# Replacements in an antibody Fv directed at a HicA family toxin

The target is an addiction module toxin of the HicA family from Actinomycetota, possibly a single domain of it.

Target sequence: MVSELPTRKVVKAFKDAGWTRGRTQGSHSVYDCPCGQHTFSLPDGHKTISPGVVRKVNDALTSCKEK

Starting Fv: VH: QVQLVQSGAEVKKPGSSVKVSCKASGGSLYRHAVGWVRQAPGQGLEWVGSVVVFLDYINYARKFQGRVTITADKSSNIAYMELTSLRFEDTAVYYCARFDLTPPKSPSSGSRTFLAVWGQGTTVTVSS VL: QSALTQPPSASGSPGQSVTISCTGTYNSGVNMDGVSWYQQHAGKVPKLMIFEASKRPSGVPDRFSGSKSGNTASLTVSGLQAEDEADYYCSSELGYTGVLVFGGGTKLTVL

Computed backbone of the complex, before any changes:
């Protein structure tokens, strides 16, 4: 019913919104927002992103004031 | 204030397809989601599916899986719903609505998903 | 059957109060804290009246109120007026899915 999202689409969304990919540890990378006030640990080592994480990505990308 | 303006009424034959557009003005769809709701004559409201625009994240109600395609063009500020293999029971008014996909703050927090902004509706009639 | 159950009809006289219920099906995964209510006059687009169970959007009269107790959300329309005659739908998200469900609707008649 609710689908996973390909990781490449999520990574593209972060980059298009001006976020920077920082430190990678294991299957996760930390993304920093252009406003400097937000970070997000994305499991970008997986091929797909779970629905629960997609909602958190959406919230993070909509919270940043600068784009 | 954002407004959603939908494409005009359509009359279609069984087995054909219809594509309904939903254009936003006075606000962007980019950081939002567009949901599609239909209402057959004399019937209640029924969820079809949605797209979270900037993620191109799409989910369909199970009933429509395999027959519906929901898309959005963020540059033109238009969302689309296409329904294929039309049947007589697909005769309905199709609404678009803008909403946000916001996570719950805690396990006890409620869903914050609600439809504040609606398009005017597009009547699709399936007739032989 | 829908995950949200409403009575098919309700009625009241001008000036009275009417309460419309919306009950979540046990183990359906519907979050009753997130219920929204929509008013639809015949031939018109639905209008959001209540969100997050009890919050009222700007421009909606305060005689419309929402509440929740256990697995039942309620819409109360006080001081009934002729223009309140409409269909009323409750809605909420099915779990954490991004998929909405609607109740079957309640036809409110003002006598």
């Amino acid at each position: 019913m609710v689908s996973e999202l390909p990781t490449r689409k999520v990574v593209k969304a972060f980059k298009d919104a001006g976020w920077t990919r920082g430190r990678t540890q294991g299957s996760h990378s930390v993304y920093d927002c252009p406003c400097g006030q937000h970070t997000f640990s994305l499991p970008d080592g997986h091929k797909t992103i779970s629905p629960g994480v997609v909602r958190k990505v959406n919230d993070a990308l909509t919270s940043c004031k600068e784009k | 204030q954002v407004q959603l303006v939908q494409s005009g009424a359509e009359v279609k034959k069984p087995g054909s397809s219809v594509k309904v557009s939903c254009k936003a003005s006075g606000g962007s769809l980019y950081r939002h989601a567009v949901g599609w709701v239909r209402q057959a004559p004399g019937q209640g409201l029924e969820w079809v599916g949605s797209v979270v625009v900037f993620l191109d994240y799409i989910n369909y109600a199970r009933k429509f899986q395999g027959r519906v395609t929901i898309t959005a063009d963020k540059s033109s500020n238009i969302a689309y719903m296409e329904l294929t293999s039309l049947r007589f029971e697909d005769t309905a008014v199709y609404y678009c609505a803008r909403f946000d996909l916001t996570p719950p703050k805690s396990p006890s927090s409620g869903s914050r998903t609600f439809l504040a902004v609606w398009g005017q509706g597009t009547t699709v009639t399936v007739s032989s | 059957q829908s995950a949200l159950t409403q009575p098919p009809s309700a009625s009241g006289s001008p000036g009275q109060s009417v309460t419309i219920s919306c009950t979540g099906t046990y183990n359906s995964g519907v979050n009753m804290d997130g219920v929204s209510w929509y008013q639809q006059h015949a031939g018109k687009v639905p209008k959001l009246m209540i969100f997050e169970a009890s919050k009222r959007p700007s421009g909606v009269p305060d005689r419309f109120s929402g509440s929740k107790s256990g697995n039942t959300a309620s819409l109360t329309v006080s001081g009934l007026q002729a223009e309140d005659e409409a269909d009323y739908y409750c809605s909420s998200e099915l779990g954490y899915t991004g998929v909405l469900v609607f109740g079957g609707g309640t036809k409110l008649t003002v006598l």

Antibody residues carry the prefix HC (heavy chain) or LC (light chain), and residues without a prefix belong to the target. Numbering runs sequentially along each chain. All structures and effects on binding come from computation, not measurement.

The site combines the target's N-terminal loop with neighbouring helices. CDR-H2 lies against V2, S3 and L5 in the loop and V54, N58, L61 and T62 on a helix, while HC D56 forms a salt bridge with K9. CDR-H3 and CDR-L3 meet at R55, which pairs with LC E93. Each step modifies the template, the best design so far, beginning with the starting Fv.

## Step 1: HC Y to H at position 57

Histidine at this CDR-H2 position is predicted to diminish binding. The tyrosine hydrogen bonds to the S3 backbone and rests against L5 and V54. The variant cannot be placed reliably, though a smaller, more polar ring plausibly covers that hydrophobic pair less well.

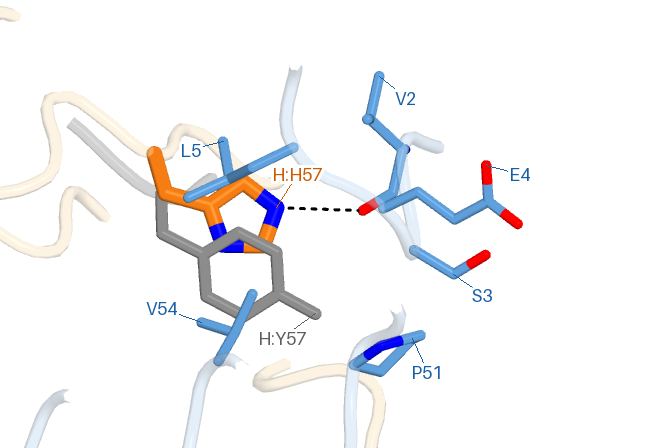
HC Y to H at position 57, with the old side chain gray, the new one orange and target residues, including S3, L5 and V54, blue. In every panel, a dashed line is a polar contact in that particular model; the text counts only contacts that most of the models share.

## Step 2: HC Y to M at position 57

The methionine variant is also expected to be a weaker binder, and its pose is again uncertain. Hydrophobicity alone apparently cannot replace a ring that covers L5 and V54 while offering a hydroxyl to S3.

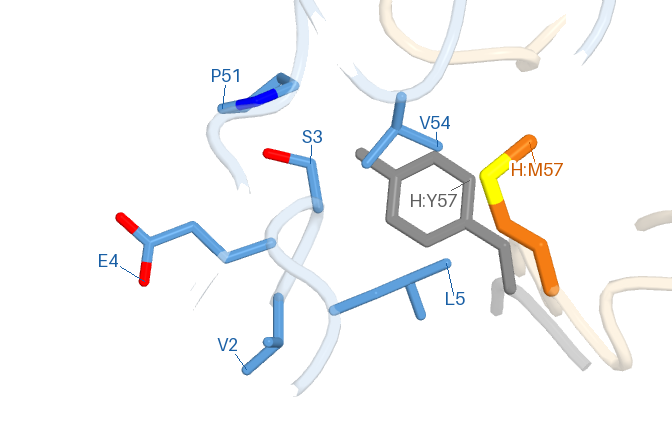
HC Y to M at position 57, near S3, L5 and V54.

## Step 3: HC L to I at position 55

This CDR-H2 replacement is predicted to impair binding. Leucine contacts L5 and N58, whereas isoleucine yields no dependable pose. The two are isomers, so branching closer to the backbone may spoil the fit.

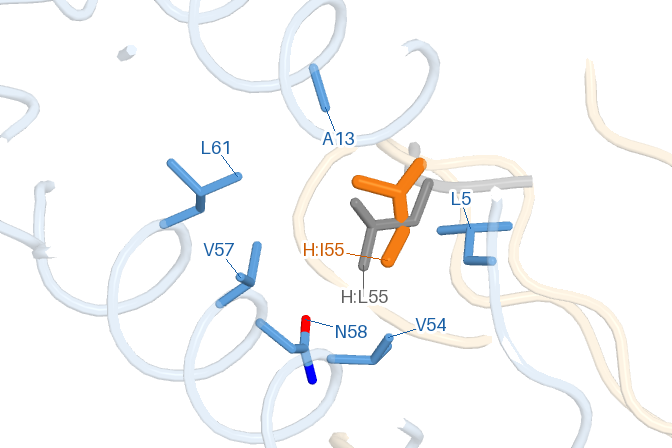
HC L to I at position 55, near L5, V54 and N58.

## Step 4: HC L to M at position 101 and LC Y to F at position 96

Predicted binding is essentially unchanged, and the template stays. Both positions, in CDR-H3 and CDR-L3 respectively, still lean on R55. Backbone hydrogen bonds from HC position 101 to N58 and HC T102 to R55 disappear, while LC F96 gains one to R55 and HC K74 forms a salt bridge with D16. Gains and losses may cancel.

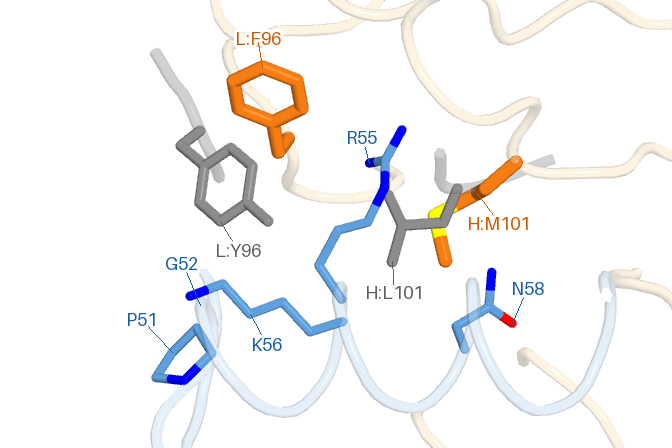
HC L to M at position 101 and LC Y to F at position 96, near R55 and N58.

## Step 5: LC G to Y at position 98

Tyrosine here in CDR-L3 is predicted to boost binding and enters the template. Glycine hardly reaches R55, but tyrosine lies against it and hydrogen bonds to R55 and N58. HC S111 also gains hydrogen bonds to R55 and D59. Aromatic rings suit arginine's flat, charged group, and these gains probably outweigh the lost contacts of HC L101 with R55 and N58 and of HC N59 with V2.

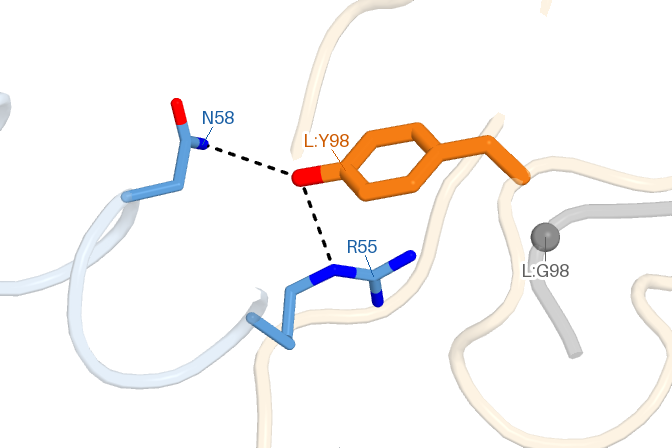
LC G to Y at position 98, beside R55 and N58.

## Step 6: HC R to K at position 31 and HC G to L at position 110

The result is expected to be a stronger binder, and both replacements carry forward. In CDR-H1, lysine touches T62 where arginine hydrogen bonds to the L61 backbone. In CDR-H3, leucine turns glycine's marginal contact into packing against G52, R55 and K56. Covering the hydrocarbon stems of those basic residues may help, but the replacements' contributions cannot be separated.

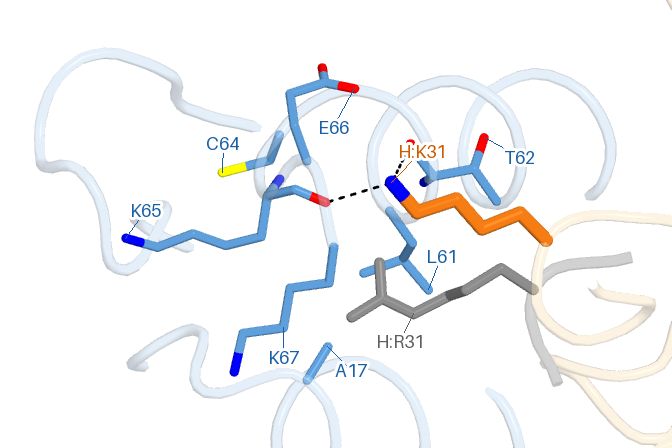
HC R to K at position 31, near L61, T62 and K65.

## Step 7: HC F to H at position 54 and HC R to P at position 112

Together these are predicted to impair binding. Histidine in CDR-H2 keeps phenylalanine's contact with L61 but loses A17. Proline, like arginine, only grazes R55, yet the neighbouring HC S111 loses its hydrogen bond to D59. Reduced hydrophobic cover or a stiffer CDR-H3 could be responsible.

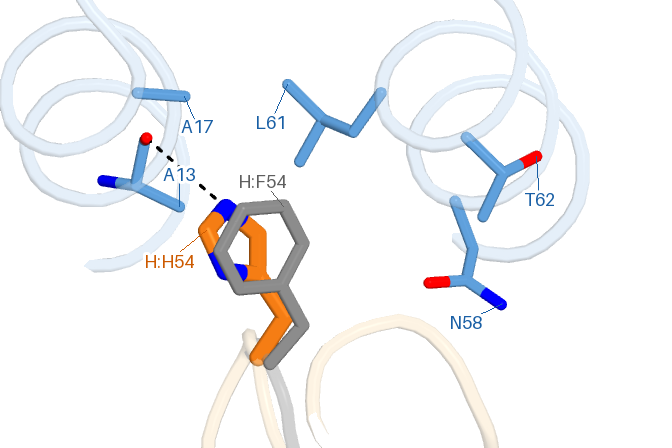
HC F to H at position 54, near A17, N58 and L61.

## Step 8: LC E to Y at position 93 and LC Y to K at position 98

A much weaker binder is expected from this CDR-L3 pair. It removes the glutamate that pairs with R55 and the ring that contacts R55 and N58. Lysine might also repel R55, but without a trustworthy pose that remains conjecture.

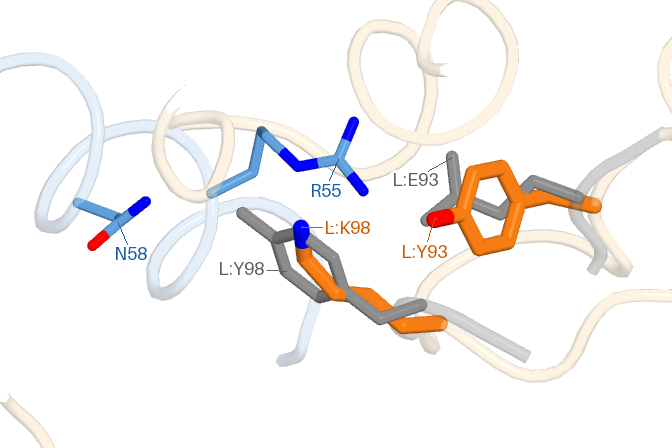
LC E to Y at position 93 and LC Y to K at position 98, laid onto the template's pose beside R55 and N58.

## Step 9: HC T to Y at position 113

This CDR-H3 replacement is predicted to diminish binding. Threonine only brushes R55, whereas tyrosine packs against it and hydrogen bonds to N58 and D59. HC L110 and LC Y96 lose touch with G52, but the contacts do not readily explain the result.

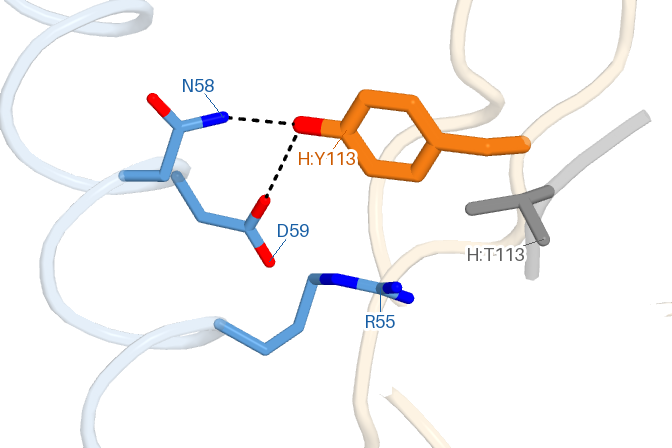
HC T to Y at position 113, beside R55, N58 and D59.

## Step 10: HC V to T at position 53

Threonine leaves predicted binding about the same and is not adopted. Neither residue makes a lasting target contact from this CDR-H2 position, and their similar shapes probably leave the loop undisturbed.

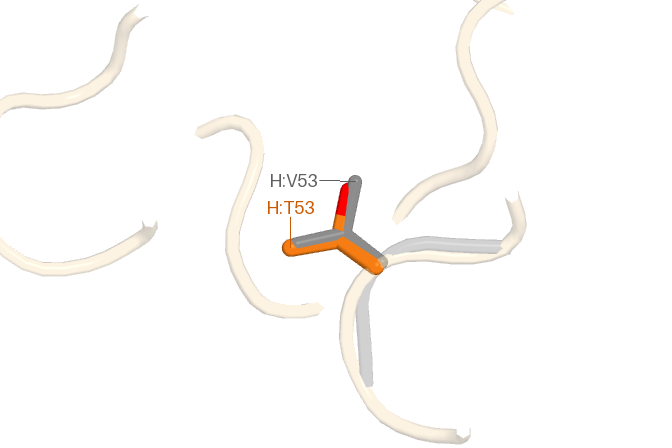
HC V to T at position 53, with no target residue near enough to draw.

## Step 11: HC K to Q at position 31 and HC N to T at position 59

This variant is expected to be a weaker binder. Glutamine retains the T62 contact and adds a hydrogen bond to K65. In CDR-H2, however, threonine gives up asparagine's hydrogen bond to S3 and scarcely meets V2. A looser hold on the N-terminal loop may matter, as may contacts lost elsewhere with G52 and R55.

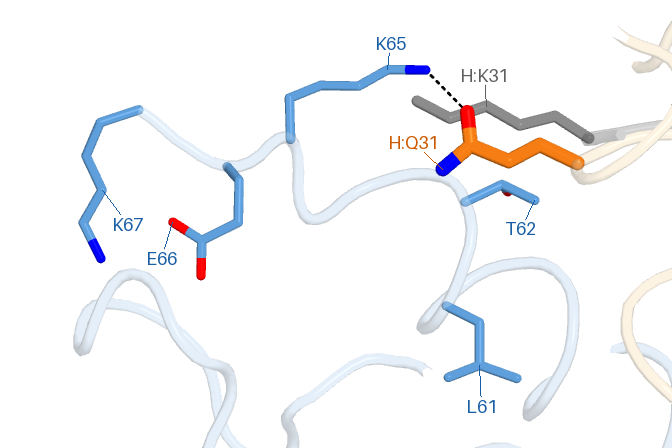
HC K to Q at position 31, near T62 and K65.

## Step 12: LC Y to R at position 98

Arginine is predicted to impair binding severely. It preserves packing with R55 and the hydrogen bond to N58, and even forms a salt bridge with D59. It also puts a positive charge beside R55. Repulsion there, along with packing lost elsewhere at G52, R55 and T62, probably outweighs the new bridge.

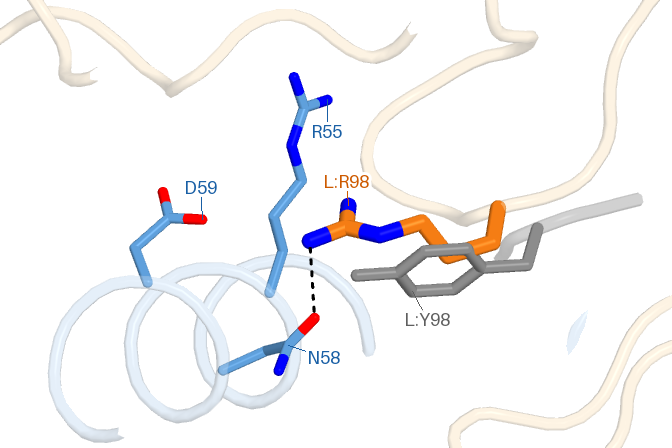
LC Y to R at position 98, beside R55, N58 and D59.

## Step 13: LC E to L at position 93

This replacement is predicted to diminish binding. Leucine cannot reproduce glutamate's salt bridge and hardly contacts R55, and LC Y96 loses its hold on R55 too. New contacts elsewhere with V2, R55 and D59 apparently do not make up for the missing charge partner.

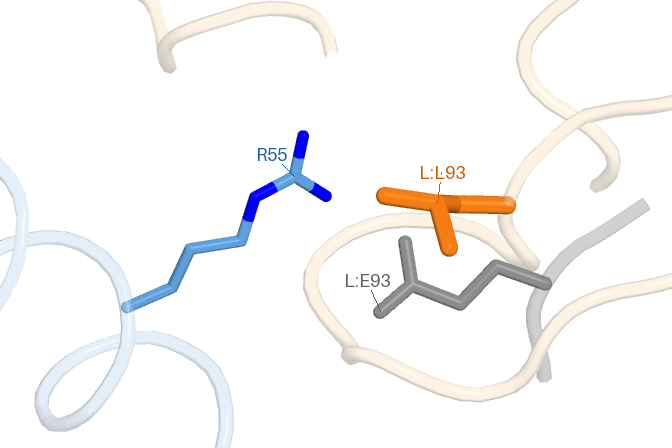
LC E to L at position 93, beside R55.

## Step 14: HC D to A at position 56 and HC Y to A at position 57

The double alanine variant is expected to be a far weaker binder. The salt bridge with K9 gives way to a backbone hydrogen bond, and HC A57 keeps L5 but loses S3 and V54. Methyl groups seem unable to supply the charge and reach that CDR-H2 uses here, though each replacement's share is unknown.

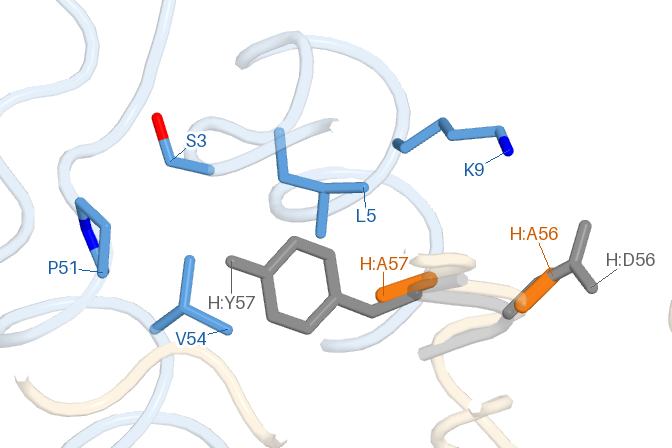
HC D to A at position 56 and HC Y to A at position 57, near S3, L5, K9 and V54.

## Step 15: HC D to S at position 100 and LC Y to W at position 98

The pair is predicted to improve binding, and both join the template. Tryptophan trades tyrosine's hydrogen bonds for broader packing across V54, R55 and N58. HC F54 regains contact with N58, and HC S111 its backbone hydrogen bond to D59. The larger ring is a plausible cause. Neither residue at HC position 100 steadily touches the target, but removing a charge from CDR-H3 could act indirectly.

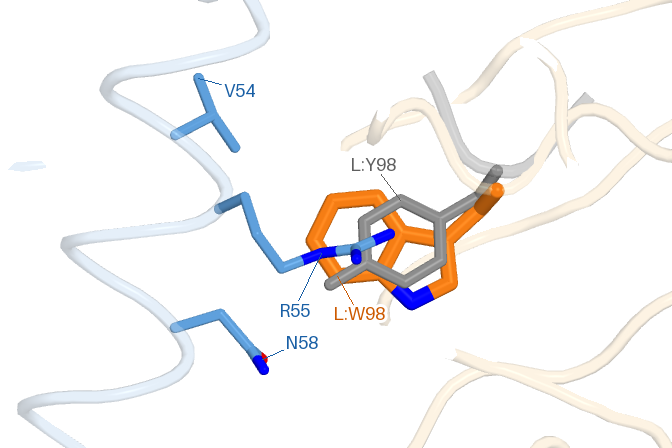
LC Y to W at position 98, beside V54, R55 and N58.

## Step 16: HC D to H at position 56 and HC S to E at position 111

These replacements are predicted to diminish binding sharply. Histidine loses the salt bridge with K9, while glutamate in CDR-H3 exchanges serine's hydrogen bonds to D59 for a close approach of like charges. Either electrostatic change could contribute.

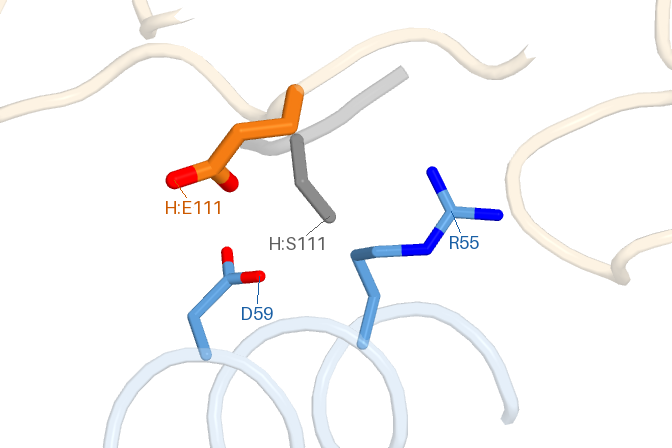
HC S to E at position 111, beside R55 and D59.

## Step 17: HC D to N at position 56 and LC Y to K at position 96

A weaker binder is expected. Asparagine resembles aspartate but lacks its charge, and the K9 salt bridge vanishes. Lysine still rests against R55 but brings a like charge, and HC N59 loses a hydrogen bond to S3. Charge matching seems to suffer on both chains.

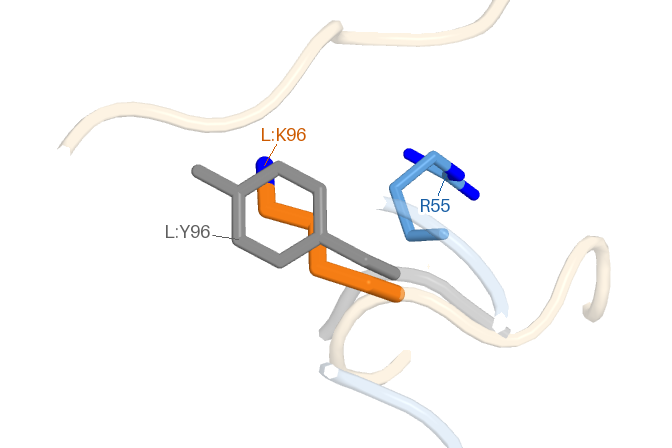
LC Y to K at position 96, beside R55.

## Step 18: LC W to D at position 98

Aspartate is predicted to impair binding greatly. It forms a salt bridge with R55 but forfeits the ring's packing on V54, R55 and N58, and HC L110 loses contact with R55 and K56. Complementary charge appears to be a poor substitute for aromatic surface here.

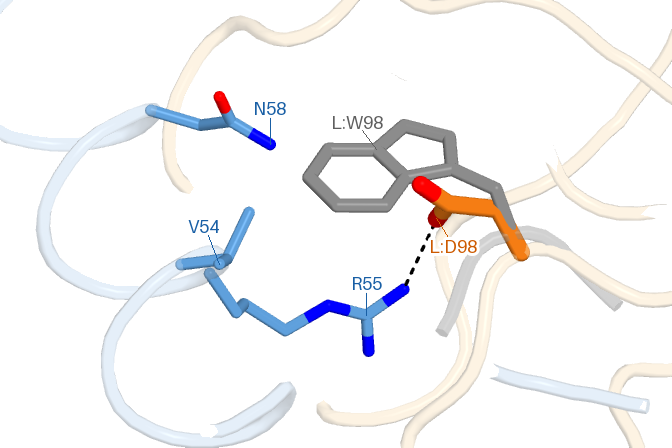
LC W to D at position 98, beside V54, R55 and N58.

## The resulting design

The best design is the template from step 15. It carries HC R to K at position 31, HC D to S at position 100, HC G to L at position 110 and LC G to W at position 98. It is expected to be a much stronger binder than the starting Fv, with moderate confidence in its modelled interface.

Final Fv: VH: QVQLVQSGAEVKKPGSSVKVSCKASGGSLYKHAVGWVRQAPGQGLEWVGSVVVFLDYINYARKFQGRVTITADKSSNIAYMELTSLRFEDTAVYYCARFSLTPPKSPSSLSRTFLAVWGQGTTVTVSS VL: QSALTQPPSASGSPGQSVTISCTGTYNSGVNMDGVSWYQQHAGKVPKLMIFEASKRPSGVPDRFSGSKSGNTASLTVSGLQAEDEADYYCSSELGYTWVLVFGGGTKLTVL

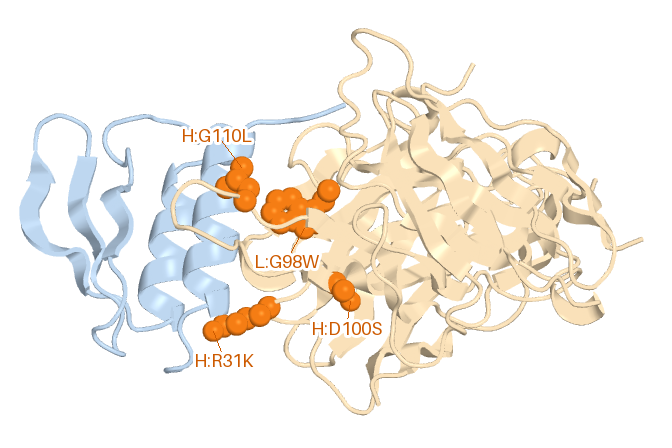
The whole final complex, with the target pale blue, the antibody pale orange and side chains that differ from the start as orange spheres.

## What this target wants from a binder

The predictions favor surrounding R55 with an acidic partner at LC position 93 and uncharged aromatic rings at LC positions 96 and 98. Leucine at HC position 110 and serine at HC position 111 extend that contact to K56 and D59, while HC K31 and HC F54 cover L61 and T62, although these four HC positions are tested only in paired replacements.

Toward the target's N-terminus, the predictions favor keeping CDR-H2 intact: HC L55 against L5, HC Y57 over L5 and V54, an acidic HC D56 facing K9, and a polar HC N59 hydrogen bonding to S3.

They disfavor positive charge beside R55, negative charge beside D59, a charge of either sign at LC position 98, and smaller side chains in place of HC Y57. An added hydrogen bond or salt bridge does not by itself promise better predicted binding, particularly when existing packing is lost.